The starting design is a nanobody that lays its three CDR loops against phosphopantetheine adenylyltransferase from Bacillota, an enzyme of coenzyme A biosynthesis. Every structure and outcome here is a computed prediction, and none was measured.

Target: MSLAICPGSFDPLTLGHLDIISRAARMFDSVVVVVMFNSGKSPAFTVEERYAFIRKSVAGIPNVEVDTYEGLLADYCALRGADAVVRGLRVMSDFEYEFQMALTNNSLHPQTETIFLPANREYMFLSSSVVREIARFGRDISPFVPPEIALDIQARLCGKEKQHERG

Starting design: QVQLQESGGGLVQPGGSLRLSCAASGRIFGVDYMSWFRQAPGKEREFVATAFLYGDLTFYADSVQGRFTVSRDNAKNTVYLQMNSLKPEDTAVYYCAIHVEYSSDIEATYWGQGTQVTVSS

Backbone model:
Amino acid sequence: MSLAICPGSFDPLTLGHLDIISRAARMFDSVVVVVMFNSGKSPAFTVEERYAFIRKSVAGIPNVEVDTYEGLLADYCALRGADAVVRGLRVMSDFEYEFQMALTNNSLHPQTETIFLPANREYMFLSSSVVREIARFGRDISPFVPPEIALDIQARLCGKEKQHERG
Amino acid sequence: QVQLQESGGGLVQPGGSLRLSCAASGRIFGVDYMSWFRQAPGKEREFVATAFLYGDLTFYADSVQGRFTVSRDNAKNTVYLQMNSLKPEDTAVYYCAIHVEYSSDIEATYWGQGTQVTVSS
């Protein structure tokens, strides 16, 4: 039974992330989407919120489960017996970082391979930070996120902050 | 490493125009968005404009809407701010900022050193 891990901060989940998760789910017997978190960061959404967003968004994909983990990705891969880590690549500029992380993970846990999937053209510019910034301007983010979570994201980011409260 | 260089500031009379540019150097492509901010003496830094690189989306502060235009040249990794119909209240140091999300785990904002714009008669 093959198992892939789709790790990330997912702050919040985007349609780009969901596309990668869906593609991994077609390639492996099972997929775990794991919210990786670090207590030293200040994310826009809590780990619980991000977990819930993903759960809602992948509910229709039967071989996908969702988890949270604080720690090294390699340790999580060992804990789950993962065959692969699947990550998306949007542009070549992030490749150096992703490649170094893949080499580090392989060094720490050689049984897990890292697989990169190129982002679909329509999601090539899409990231969690883009979603957060558009929402802060009060603009509709429904084209960029799964529909199940769009209203929650919009309400939580309290649109128009930059137009009304900060100048 | 990433470095930002603003240019184009200066002294201009009310009603005049200036074009600011911000060139990014180093290994940063895949920039999610580029923004302009400004800070007048004794005031907090305020948002001016943002250009998203792949969506052709732009946003402006209410105070500059219709007078300023942000644009970009992806081949040169440069963002521009065309400032028309300048007013004394536009006097400030203008800062370029670039936001990059390297992966879903890592993001960064890089800031330039600023360029002075002074609008006075």
């Amino acid at each position: 039974m093959s198992l892939a891990i789709c790790p990330g901060s997912f702050d919040p989940l985007t349609l780009g992330h969901l596309d990668i998760i869906s593609r991994a789910a077609r390639m492996f017997d099972s997929v775990v989407v794991v919210v990786m978190f670090n207590s030293g960061k200040s994310p826009a959404f809590t780990v619980e919120e991000r977990y819930a967003f993903i759960r809602k968004s992948v509910a229709g994909i039967p071989n996908v489960e969702v988890d949270t983990y604080e720690g090294l990705l390699a340790d999580y891969c060992a804990l789950r017996g993962a065959d692969a880590v699947v990550r998306g690549l949007r542009v070549m500029s992030d490749f150096e970082y992703e490649f170094q992380m893949a080499l580090t993970n392989n060094s720490l846990h050689p049984q897990t391979e890292t697989i990169f999937l190129p982002a679909n053209r329509e999601y090539m510019f899409l990231s969690s930070s883009v979603v957060r910034e558009i929402a802060r301007f009060g603009r509709d983010i429904s084209p960029f996120v799964p529909p199940e979570i769009a209203l929650d994201i919009q309400a939580r980011l309290c649109g128009k902050e930059k137009q009304h409260e900060r100048g | 490493q990433v470095q930002l260089q603003e240019s184009g500031g200066g002294l201009v009379q009310p009603g005049g125009s200036l074009r600011l540019s911000c060139a990014a150097s180093g290994r940063i492509f895949g920039v999610d968005y580029m923004s302009w901010f400004r800070q007048a003496p004794g005031k907090e830094r305020e948002f001016v404009a943002t250009a998203f690189l792949y969506g052709d989306l732009t946003f402006y502060a209410d105070s500059v809407q219709g007078r300023f235009t942000v644009s970009r040249d992806n081949a040169k990794n440069t963002v521009y701010l065309q400032m028309n119909s300048l007013k004394p209240e536009d006097t400030a140091v203008y800062y370029c900022a670039i936001h990059v999300e390297y992966s879903s785990d890592i993001e960064a904002t890089y800031w330039g050193q600023g360029t002075q714009v002074t609008v006075s008669s």

Numbering is sequential along each chain and follows no antibody scheme. Binder F47, T50, F52, L57 and F59 cover a largely hydrophobic helix face formed by target V130, E133, I134 and F137. CDR3 occupies a more polar site, where its E101 hydrogen-bonds to the target's S127–S129 segment, and its D105 and E107 pair with target R87 and R132. In CDR1, R27 and D32 form salt bridges with target E96 and R90. Each candidate is made from, and compared with, the best design so far, called the baseline.

The first candidate carries Y33I and F52L, replacing rings that rest on target E133 and, in the case of F52, also on V130 and I134. The pair is predicted to strengthen binding and enters the baseline. The nanobody shifts: I33 touches target S129 and E133, L52 keeps E133 and I134, and nearby hydrogen bonds rearrange. Smaller aliphatic groups may seat better against the helix, though neither change can be credited alone.

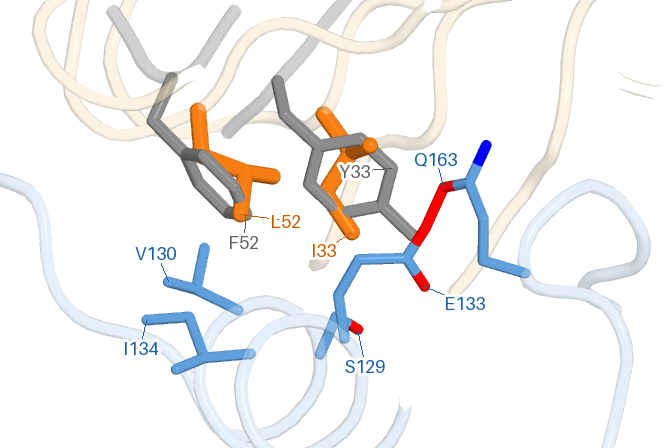
F52L and Y33I beside target S129, V130, E133 and I134, with old side chains gray, new ones orange and target residues blue. The close-ups each come from a single predicted structure, whose polar contacts are dashed; the text counts only contacts that most of the models share.

Next, L57R replaces a leucine lying against target I134, and H99N a histidine hydrogen-bonded to target S129. This is predicted to be deleterious, so the baseline stands. N99 keeps the hydrogen bond, while R57 leaves I134 for a salt bridge with target E165. An ion pair may be poor compensation for hydrophobic contact, and binder E107 also loses its bond to S129.

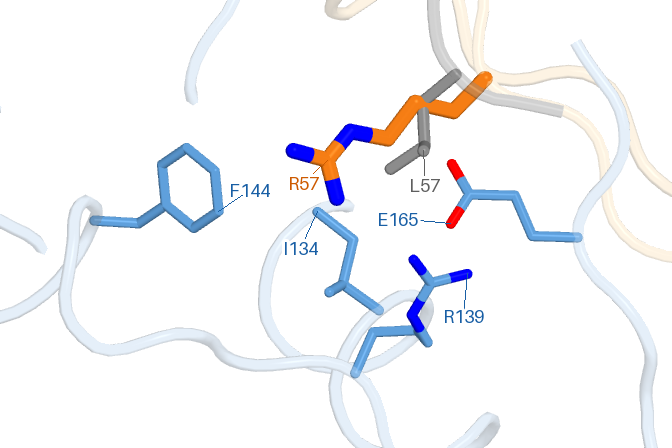
L57R among target I134, R139, F144 and E165.

I33T alters the side chain touching target S129 and E133, while E107P replaces the glutamate bonded to target S129 and R132. Together they are predicted to weaken binding greatly, and the nanobody can no longer be placed reliably. Proline removes a charge and constrains the loop, and threonine offers less nonpolar surface; either could be responsible.

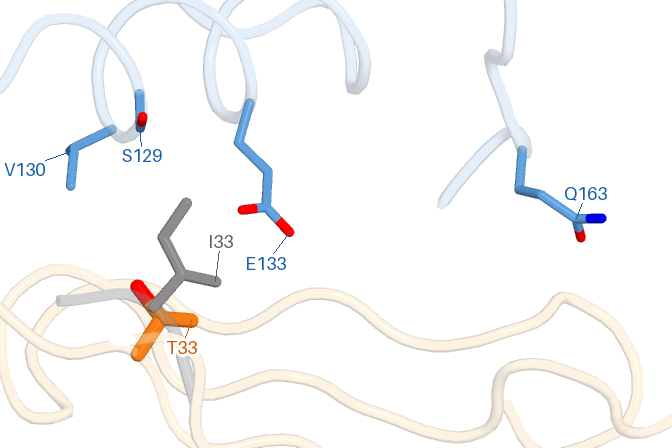
I33T near target S129, V130 and E133.

S35G changes a serine with no consistent target contact, and L57N the leucine on target I134. The candidate is predicted to be very harmful. No dependable binding orientation emerges, perhaps because a polar amide suits the hydrophobic patch poorly or because glycine loosens the nanobody's own structure.

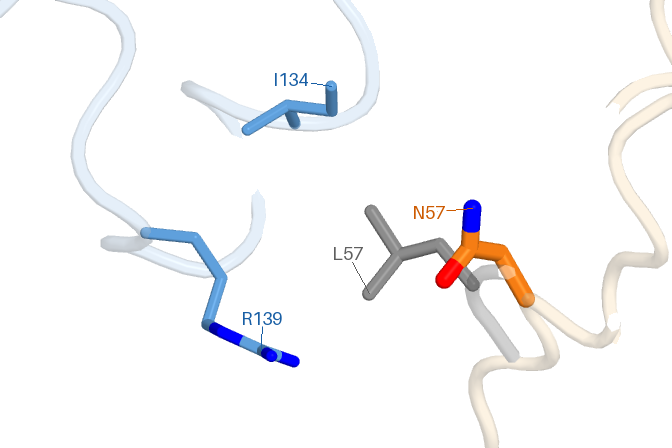
L57N beside target I134 and R139.

L52F restores the original ring where leucine meets target E133 and I134, and S103G removes a serine hydrogen-bonded to target E98 and the G88 backbone. The combination is predicted to diminish binding sharply. The nanobody moves, leaving F52 on target V130 and G103 only grazing the target, while binder T50 and L57 lose hold of F137 and I134. The ring may lever CDR2 off the helix, although the lost serine bonds could matter as much.

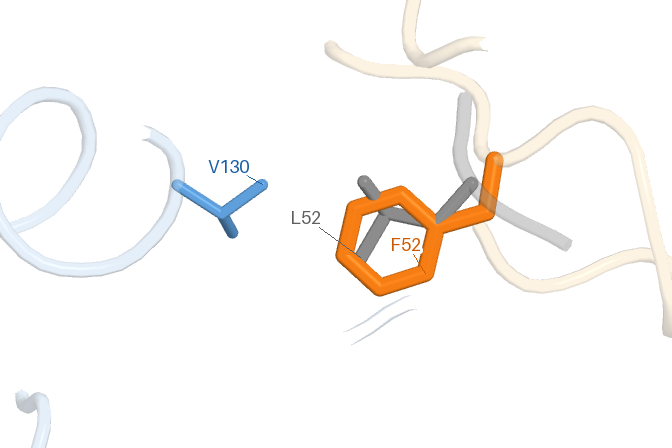
L52F near target V130, with the old binder superimposed on the new pose.

E101D shortens the acid nestled against target S127, S128 and S129, and T109I replaces a threonine touching target R166. These changes are predicted to be strongly deleterious. D101 keeps its bonds to S129 but loses S128, and I109 meets the target's terminal G167. Glutamate's reach may help it engage the backbone at the start of the helix, but such modest differences hardly explain so large an effect.

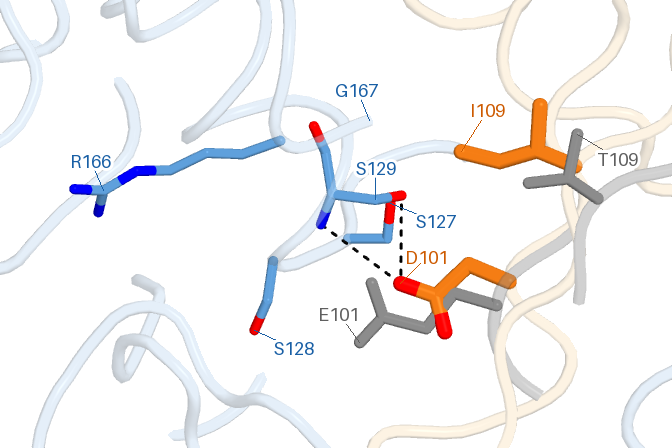
E101D and T109I with target S127, S128, S129, R166 and G167.

Another candidate pairs L52P, at the contact with target E133 and I134, with S104R, at a serine hydrogen-bonded to target R87 and E98. It is predicted to weaken binding severely, and its placement is uncertain. Proline could distort CDR2, while arginine would bring bulk and like charge toward R87.

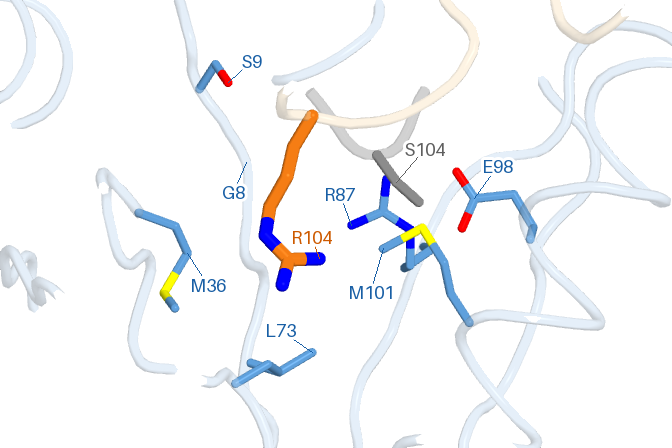
S104R amid target S9, R87, E98 and M101.

G30Y adds a ring where glycine only brushes target V91, and Y54S removes one that lies on target F125. The exchange is predicted to be beneficial, and both changes join Y33I and F52L in the baseline. Y30 now covers V91 and F125, S54 still touches F125, and binder F29 and F59 gain contacts with target S93 and I134. Filling the space beside V91 plausibly outweighs the hydrogen bonds lost in CDR3, including that from E101 to target S128.

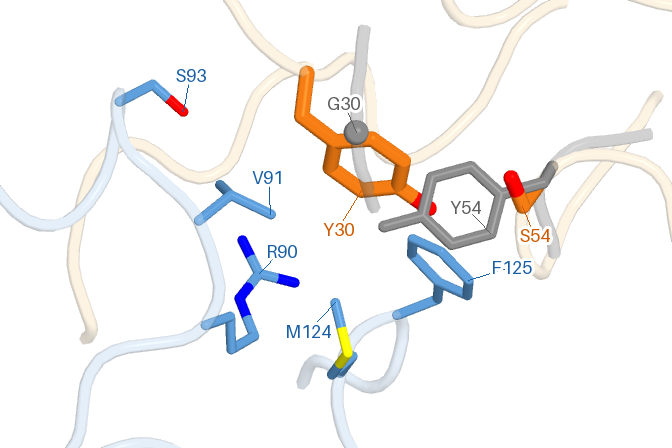
G30Y and Y54S around target V91, S93 and F125.

Y30V and I33V shrink the side chains covering, respectively, target V91 and F125 and target S129, V130 and E133. This is predicted to diminish binding greatly. V30 meets target M92 instead, and V33 retains only E133. Valine seems too short to span these surfaces.

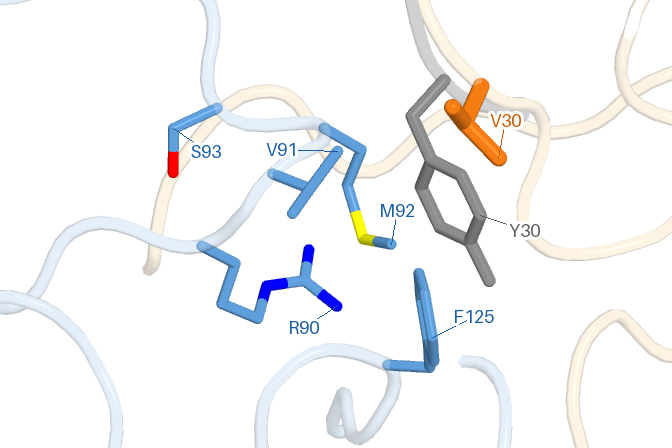
Y30V near target V91, M92 and F125.

G55L adds a side chain at a position without lasting target contact, while L57R again replaces the leucine on target I134. The pair is predicted to be highly deleterious. L55 reaches target F144, but binder L53 loses both F144 and V130, and R57 lies near target R139. Displacement of L53 and repulsion between the arginines are both plausible causes.

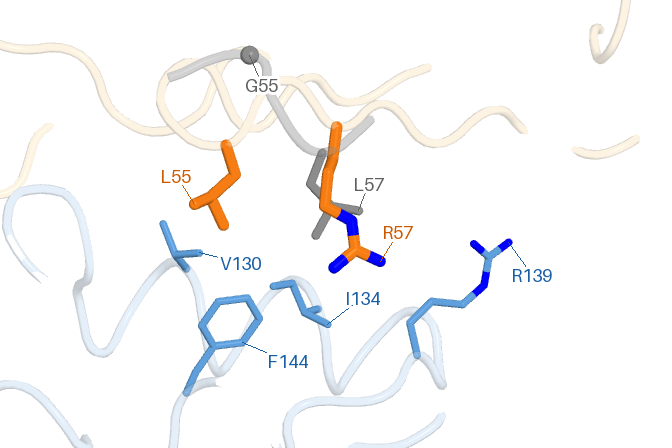
L57R and G55L with target V130, I134, R139 and F144.

F29S replaces a ring resting on target M92 and S93, and Y102M one resting on target Y97. The candidate is predicted to weaken binding. S29 scarcely reaches the same partners, M102 only skims target D94 and E98, and binder S104 loses its bond to target R87. The rings probably supply contact area that the replacements cannot.

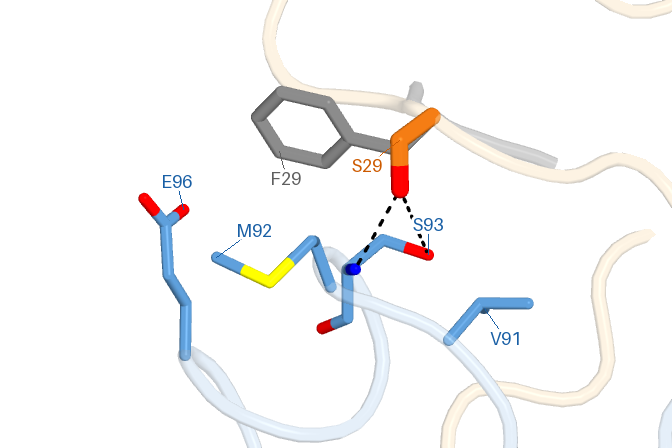
F29S beside target V91, M92, S93 and E96.

Y30F takes the hydroxyl from the ring on target V91 and F125, and E101D shortens the acid at target S127 and S129. Together they are predicted to be harmful. Both residues keep their partners, so the contacts do not explain the result. The recurrence of E101D casts suspicion on aspartate, but it has not been tried alone.

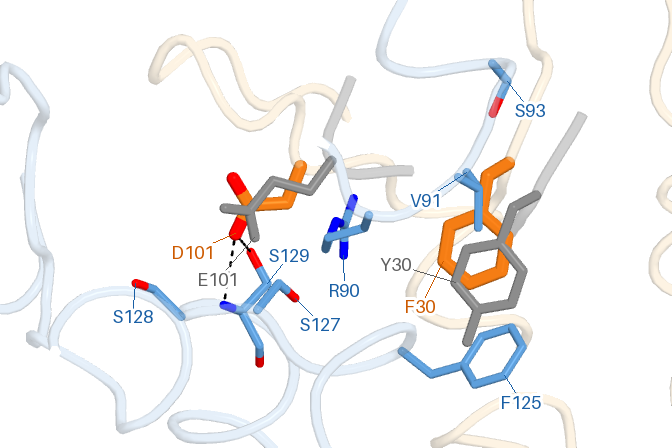
E101D and Y30F with target V91, F125, S127 and S129.

F59N changes the ring spanning target I134, F137 and R139, while D105N neutralizes the acid bonded to target S9 and R87. This is predicted to diminish binding. N59 keeps F137 and hydrogen-bonds to R139 but loses I134, and N105 gives up S9 and R87, making only a backbone bond to target K41. The new hydrogen bonds apparently do not repay the lost salt bridge and nonpolar contact.

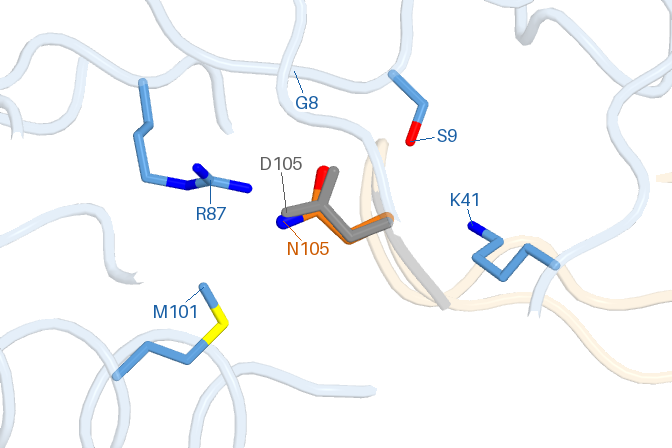
D105N among target S9, K41 and R87.

L52Y enlarges the leucine seated on target V130, E133 and I134, and S103H a serine in glancing contact with target Y97, E98 and M101. The result is predicted to be very harmful, with no trustworthy placement of the nanobody. Crowding at either site is possible, and a preference for leucine would fit every variant tried at binder position 52.

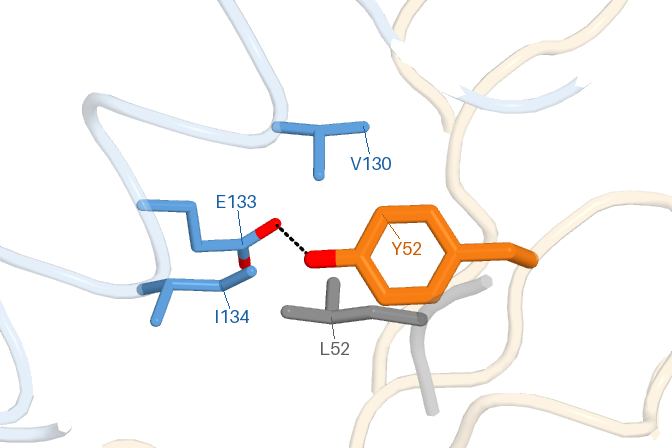
L52Y beside target V130, E133 and I134.

F29R replaces the ring on target M92 and S93, and D105W the acid held by target S9 and R87. The pair is predicted to weaken binding greatly. R29 hardly reaches S93, while W105 makes broad contact with target P7, G8, S9, L73, R87 and M101 but forfeits the aspartate's polar bonds. Target R90 also switches its salt bridge from binder D32 to E101. Filling this pocket may be no substitute for matching its charge, though the loss of F29 could share the blame.

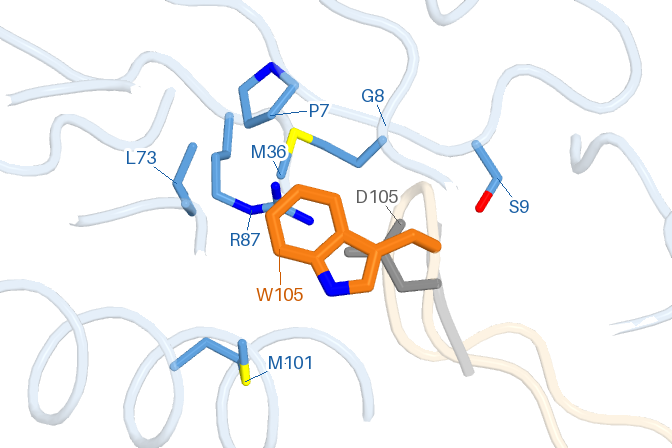
D105W amid target P7, G8, S9, L73, R87 and M101.

The best design overall carries G30Y, Y33I, F52L and Y54S. Together these changes are predicted to boost binding greatly over the start, and the interface is modelled with confidence.

Final design: QVQLQESGGGLVQPGGSLRLSCAASGRIFYVDIMSWFRQAPGKEREFVATALLSGDLTFYADSVQGRFTVSRDNAKNTVYLQMNSLKPEDTAVYYCAIHVEYSSDIEATYWGQGTQVTVSS

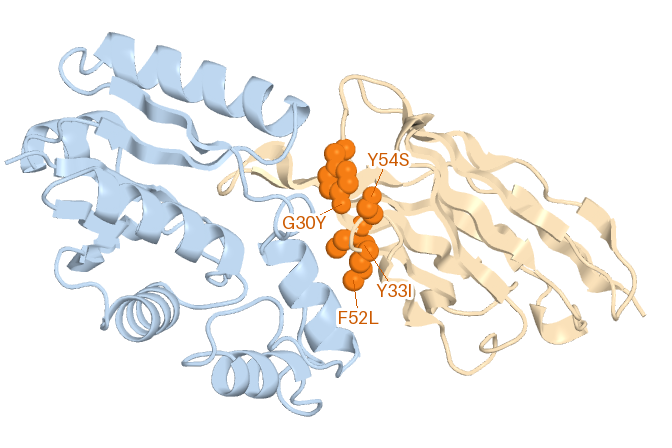
The final complex, with the target pale blue, the binder pale orange and the side chains that differ from the start as orange spheres.

On the target helix running from S129 to F137, the predictions favor a fitted nonpolar surface from the binder: aliphatic I33, L52, L53 and L57, flanked by aromatic F47 and F59. Over target V91, M92 and F125, they favor rings at binder positions 29 and 30 together with a small residue at 54, and another ring at 102 against target Y97. The polar site appears best served by binder acids D32, D105 and E107 facing target R90, R87 and R132, with glutamate at 101 bonding to target S129 and serines at 103 and 104.

Because changes came in pairs, preferences at single positions remain inferences. With that caution, the predictions argue against rings at binder position 52, polar or charged groups at 29, 57 and 59, shorter side chains at 30, 33 and 101, proline at 52 or 107, arginine near the target's own arginines, and any loss of the charge at 105.